# A minibinder interface on a DUF5405 domain-containing protein

The starting design was a 63-residue, three-helix minibinder modelled against a DUF5405 domain-containing protein from the Terrabacteria group.

Starting design: SVSDFTVLLIALLFMRAIDEEPENAEEIYTLDFIRDVAKEVEPEITDRQAEIIYNIVMAFINN

Target: MIVIINEDYQVKVDNYANYTLLKAVRDESGAIKIGKDKLIEQKTIGYYSNMRQALTACIHLMLEDKYDVMELTQYLDELERLEAKFRPVLKRFREED

The predicted pose of the binder on its target:
């Protein structure tokens, strides 16, 4: 099973133990390279034991693209902001008949 | 537009909600349900971004 996140990142679920984070390879023009099998050329970023770990790694890589130093507090602050909105919305939707 | 970072965080929040209340999750967390909840949290989420969240959540539920 392949979960597409964006043009650059995918998570492949091959085995019970392996969630594989993949990143598209780009040429000097910035275009995504197409391999000889007519599929996008990808490099393996890492192997993870669950989806949460794979997504956390992906989030950290996306943050690193914007900053030389990733701060845990930035991640937690955004998550707290989203949770404050998400919790009451989800509760309402689940309680609707 | 909503960043890919925010999209992944919303997916993590759905996954946590499923961990807290796993009963009938596959039945409850349809694409329509996830899209409607996500768009109310972040109104500028696109249908494609909601589909990404849905695919992540389904991969999580089935593994």
């Amino acid at each position: 099973m392949i979960v597409i996140i964006n043009e650059d990142y995918q998570v492949k679920v091959d085995n019970y133990a392996n969630y594989t984070l993949l990143k598209a390879v780009r040429d000097e023009s910035g275009a995504i390279k197409i391999g000889k099998d007519k599929l996008i050329e990808q490099k393996t970023i890492g192997y993870y034991s669950n989806m949460r770990q794979a997504l956390t790694a992906c989030i950290h890589l996306m943050l690193e693209d914007k900053y030389d130093v990733m701060e845990l507090t930035q991640y937690l602050d955004e998550l707290e902001r989203l949770e404050a909105k998400f919790r009451p919305v989800l509760k309402r939707f689940r309680e609707e008949d | 537009s909503v960043s890919d970072f925010t999209v992944l965080l919303i997916a993590l929040l759905f996954m946590r909600a499923i961990d807290e209340e796993p009963e009938n999750a596959e039945e409850i967390y349809t694409l329509d349900f996830i899209r409607d909840v996500a768009k109310e949290v972040e109104p500028e989420i696109t249908d494609r971004q909601a589909e990404i969240i849905y695919n992540i959540v389904m991969a999580f539920i089935n593994n």

Binder helix 1 laid F5, L8, L9, L12 and L13 along a largely hydrophobic surface of the target's helices. Helix 2 covered target F86, V89 and F93, and helix 3 lay beside target I5, M51 and L55.

Structures and outcomes alike came from computational prediction, with nothing measured at the bench. Each mutant was built on and compared with the template, meaning the best design up to that point.

## The charged rim and the surface around target I5

E21D shortened a binder loop residue that lay against target R94 and formed a salt bridge with it. Predicted binding was essentially unchanged. Aspartate lost the packing but kept the bridge, so the extra carbon seemed dispensable.

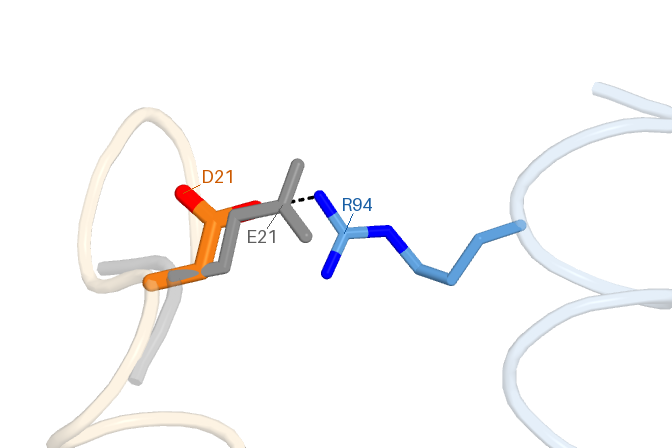
E21D beside target R94, with the old side chain in gray, the new one in orange and the target in blue. Throughout, dashed lines are the polar contacts of just the one model drawn; the text goes by what most predictions agree on, which may be fewer bonds.

L8Y replaced a helix 1 leucine nestled among target I5, C58, I59 and M62. The calculation disfavored this mutant. Tyrosine made a hydrogen bond to the backbone of target I5 but lost C58, suggesting that a compact aliphatic group suited this hydrophobic site better than a long ring with a polar tip.

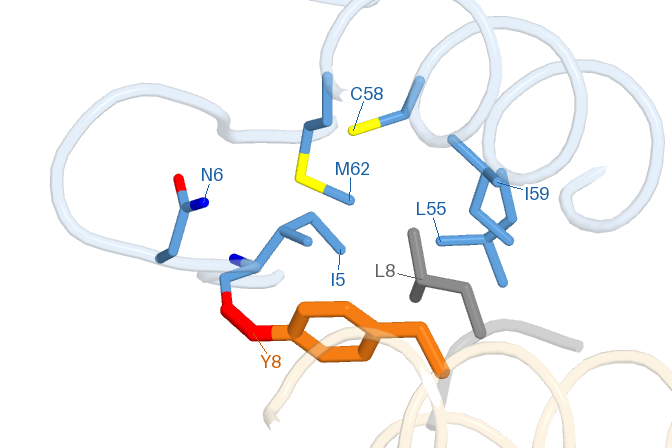
L8Y among target I5, C58, I59 and M62.

On helix 2, E40K reversed the charge of a residue that paired with target R92 and touched V89 and F93. The mutant performed about as well as the template in silico. Lysine retained only V89, so the salt bridge probably contributed little.

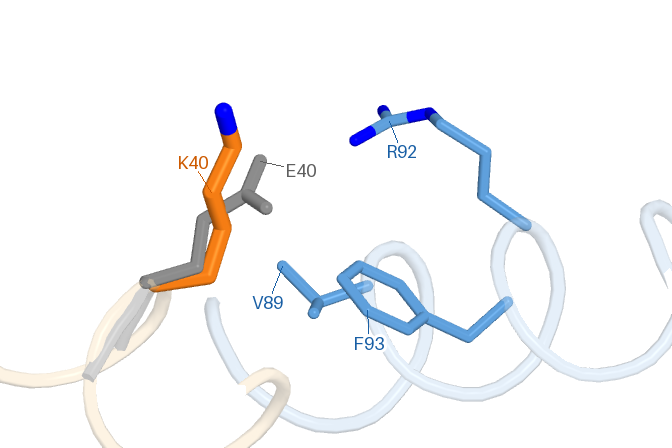
E40K near target V89, R92 and F93.

I52Y put an aromatic ring on helix 3, where isoleucine had rested against target I5. It was predicted to weaken binding. Tyrosine reached no new partner, and binder I56 lost contact with target M51, perhaps because the larger group shifted the helix.

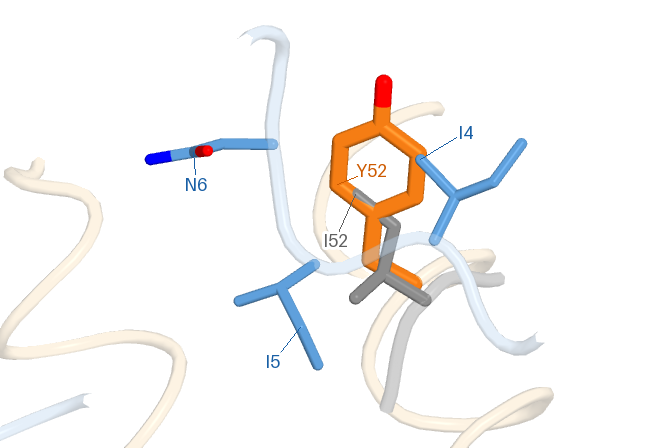
I52Y beside target I4, I5 and N6.

## The target's C-terminal helix and N-terminal strands

One mutant combined V41Y and N55F. Binder V41 had sat against target K85, F86 and V89, with a backbone hydrogen bond to K85, while binder N55 only grazed target V3. The pair was strongly disfavored by the calculation. The binder could no longer be placed reliably, leaving no contacts to interpret. Crowding at position 41 was plausible, but neither edit was tested alone.

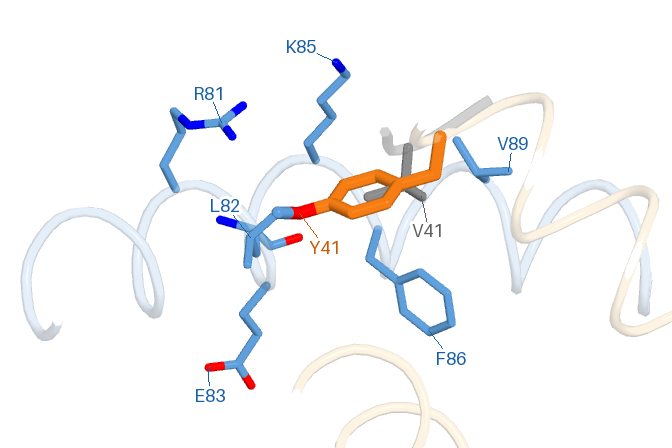
V41Y with target L82, K85, F86 and V89.

N55M and A59F together enlarged two helix 3 residues. Both had skimmed target V3, and A59 also lay close to target M1, Y19 and M51. This mutant underperformed in silico. Methionine settled against target V3, and phenylalanine against M1, V3, V13 and M51. The added contacts did not explain the decline, which could not be assigned to either edit.

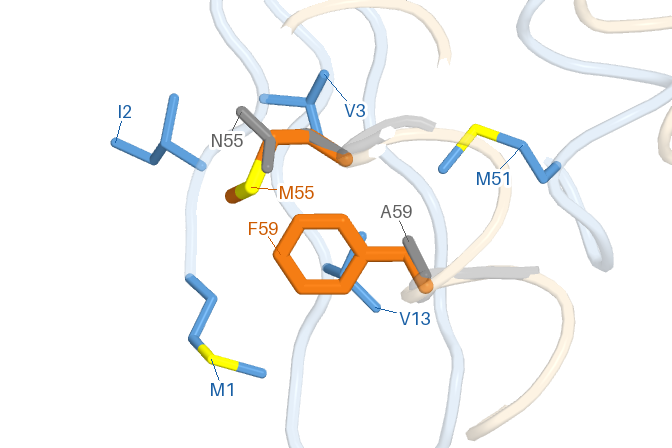
N55M and A59F facing target M1, V3, V13 and M51.

## The helical face and its neighboring arginines

L9F changed a helix 1 leucine surrounded by target Y75, E78, L79 and L82. The edit was predicted to strengthen binding, and this mutant replaced the starting design as the template. Phenylalanine kept those partners and also reached target I59, while binder R16 gained packing against target E83. In this background, the ring may have filled spare room between the target's helices.

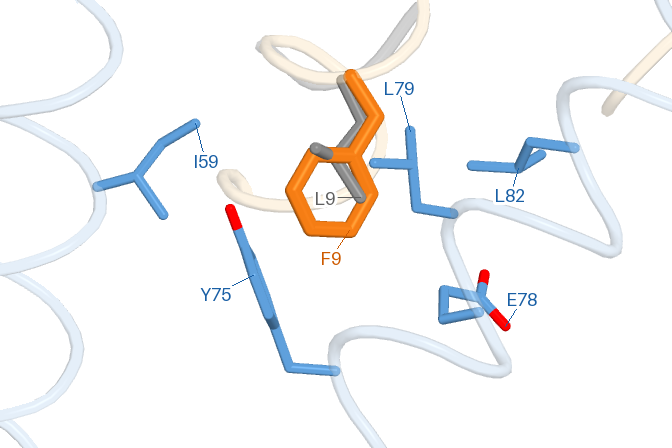
L9F among target I59, Y75, E78, L79 and L82.

V37A trimmed a helix 2 side chain that touched target F86 and F93. The calculation showed no clear preference, so valine stayed. Alanine kept only F93; elsewhere, binder Y29 met target L90 and binder E40 lost target F93. The patch seemed able to absorb modest repacking.

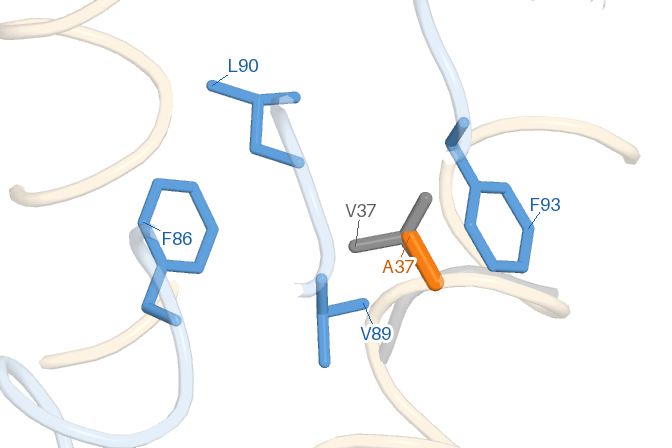
V37A opposite target F86, V89, L90 and F93.

R16D reversed a charge on helix 1. The arginine had leaned on target E83 and formed a salt bridge with it, but also lay near the positive target R87. Favored by the calculation, the edit joined L9F in the template. Aspartate paired with target R52 instead. An acid likely suited a site flanked by two arginines, adding attraction to one and removing repulsion from the other.

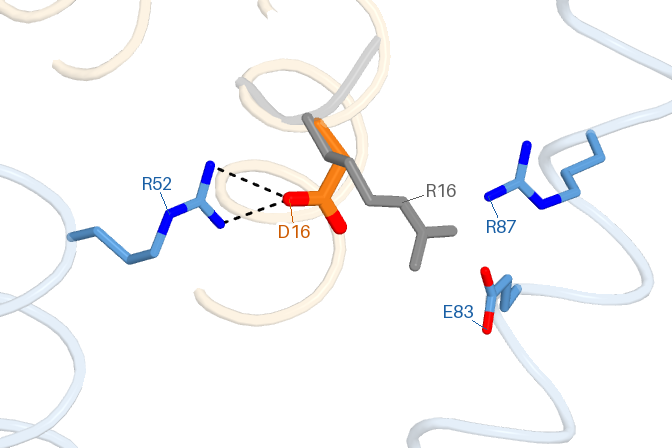
R16D with target R52, E83 and R87.

## The site at target M51 and the interface margins

I56F enlarged a helix 3 residue seated on target M51 and L55. The mutant underperformed by a wide margin in silico. The ring kept both partners and extended to target V3, I5 and V11, but binder I52 lost its contact with target I5. The ring may have wedged into too small a space and displaced its neighbor.

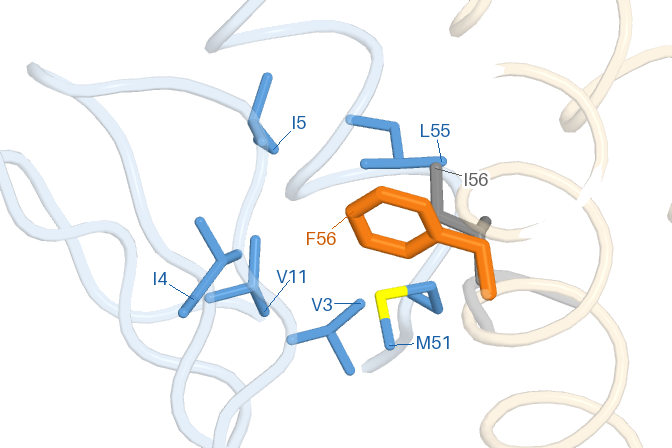
I56F among target V3, I5, V11, M51 and L55.

E20L exchanged a helix 1 glutamate, salt-bridged to target R87, for a hydrophobic residue. Predicted binding stayed about level. Leucine found no lasting partner on the target, which suggested that the bridge was not essential.

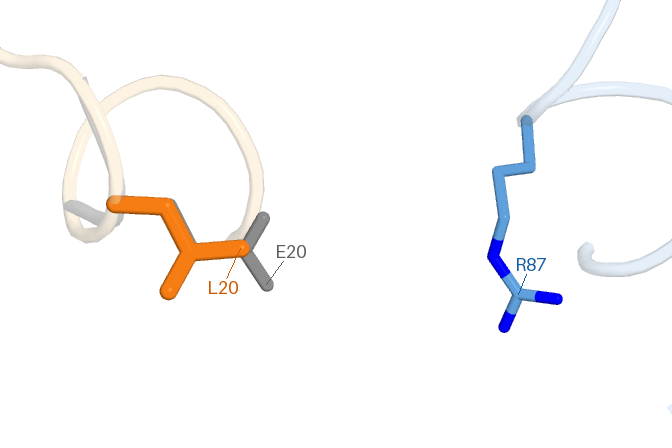
E20L near target R87.

I10Y introduced a ring where a helix 1 isoleucine touched target L82. The calculation rated it on a par with the template. Tyrosine added target F86, but binder T6 lost its hydrogen bond to target E78, and binder F9 also lost contact with E78. Gains and losses may have cancelled.

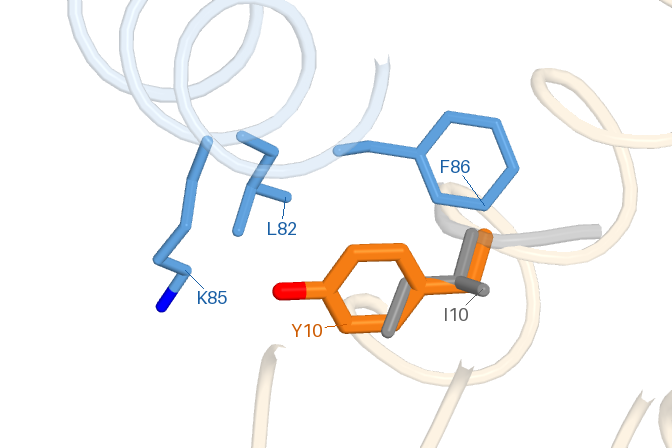
I10Y beside target L82, K85 and F86.

E20Y placed tyrosine at the position of the glutamate that paired with target R87. It made no appreciable difference in silico. Like leucine, tyrosine formed no stable target contact, consistent with a tolerant position on the rim.

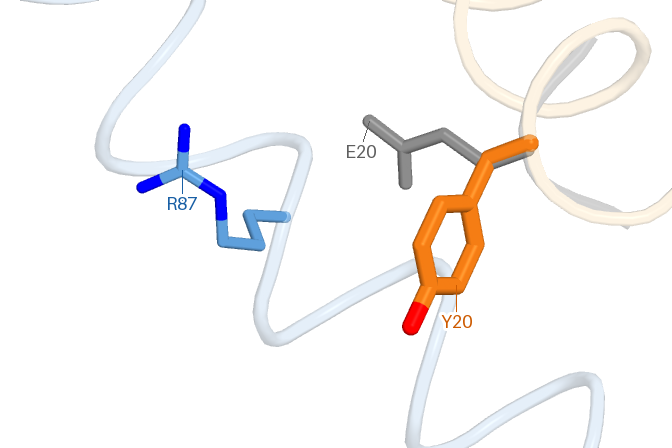
E20Y near target R87.

R48L removed a helix 3 charge that only brushed target I4. The edit was neither favored nor disfavored, and the template still carried just L9F and R16D. Leucine did not engage the target consistently, probably because it lay at the very edge of the interface.

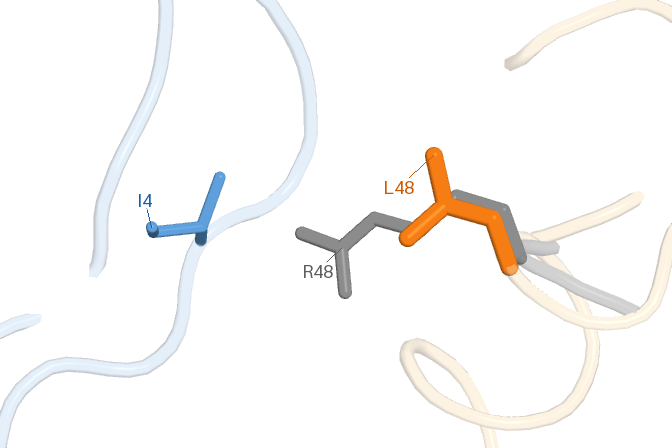
R48L near target I4.

M15W and A59M were made together. Binder M15 had rested on target M51, R52 and L55, while A59 made glancing contact with target M1, V3, V13, Y19 and M51. The combination was predicted to weaken binding greatly. Tryptophan kept the same partners, and the new methionine pressed against target M1, V3, V13 and M51. Farther away, binder F9 lost target I59 and Y75, and binder T6 lost its hydrogen bond to target E78. Bulk from either edit, or both, may have unseated helix 1.

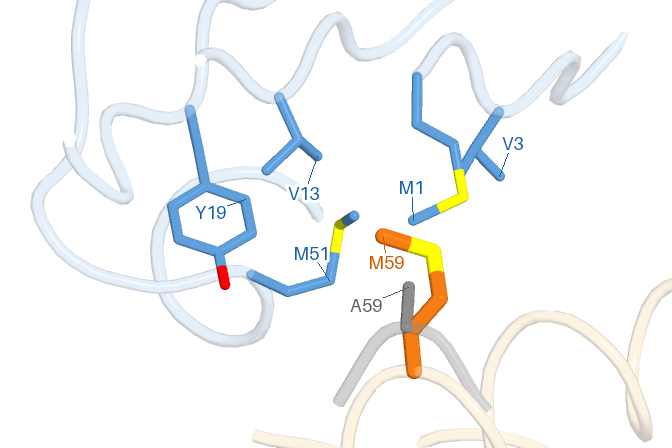
A59M facing target M1, V3, V13, Y19 and M51.

## The surface beneath binder helix 1

F5I and F9L replaced two rings with aliphatic side chains. In the template, binder F5 touched target I59, M62, L63 and K66, and binder F9 touched target I59, Y75, E78, L79 and L82. The mutant outperformed the template in silico, and both edits were carried forward. The new isoleucine met target M62, L63, Y67 and Y75. The restored leucine kept all the ring's partners except E78, including I59, which it had not reached in the starting design. Since phenylalanine had earlier been favored at position 9, the preferred size there may have depended on position 5, although F5I was never tested alongside F9.

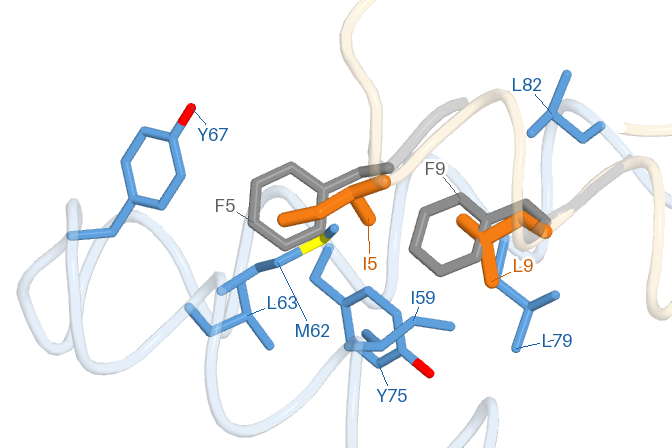
F5I and F9L against target I59, M62, L63, Y67, Y75, L79 and L82.

D16I substituted a hydrophobic side chain for the binder aspartate paired with target R52. The calculation disfavored it, and aspartate was retained. Isoleucine made only marginal contact with target R52 and R87. Because it also lacked arginine's positive charge, the result suggested that aspartate offered a useful attraction beyond simply avoiding repulsion.

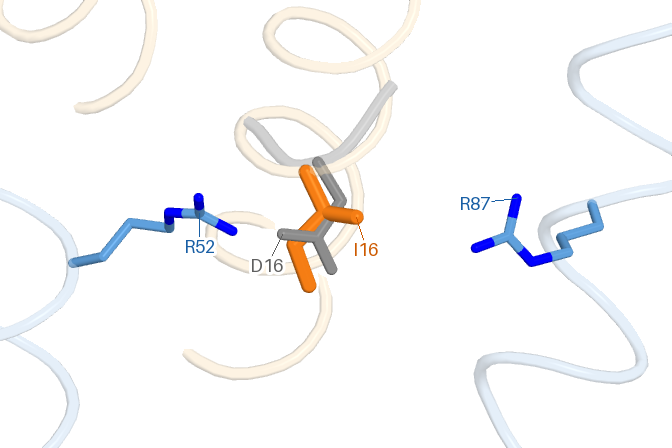
D16I with target R52 and R87.

## The whole interface

The best design carried F5I and R16D, with position 9 back at leucine, and was predicted to bind far better than the starting design.

Final design: SVSDITVLLIALLFMDAIDEEPENAEEIYTLDFIRDVAKEVEPEITDRQAEIIYNIVMAFINN

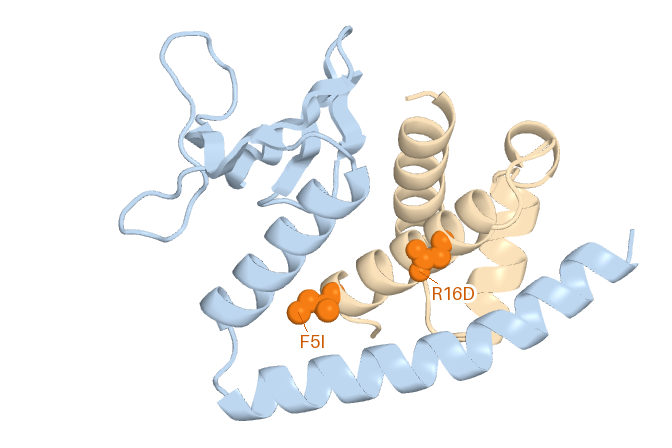
The final complex, with the target in pale blue, the binder in pale orange and the side chains changed by F5I and R16D as orange spheres.

The predictions favored a hydrophobic stripe on binder helix 1, formed by I5, L8, L9, L12 and L13. Aliphatic residues at positions 5 and 9 did better together than two phenylalanines. Position 16 did best with an acid facing target R52, which binder D19 also engaged. On helix 2, F33, V37 and V41 covered the hydrophobic patch around target F86 and F93, while helix 3 did best with isoleucine at 52 and 56. Binder positions 10, 20, 21, 37, 40 and 48 tolerated the edits tried without benefiting.

The calculations argued against tyrosine at binder positions 8 and 52, arginine or isoleucine at 16, and especially phenylalanine at 56. They also disfavored paired enlargements at 41 and 55, 55 and 59, or 15 and 59. Near target M51 and the N-terminal strands, compact side chains were preferred even when larger ones touched more of the target.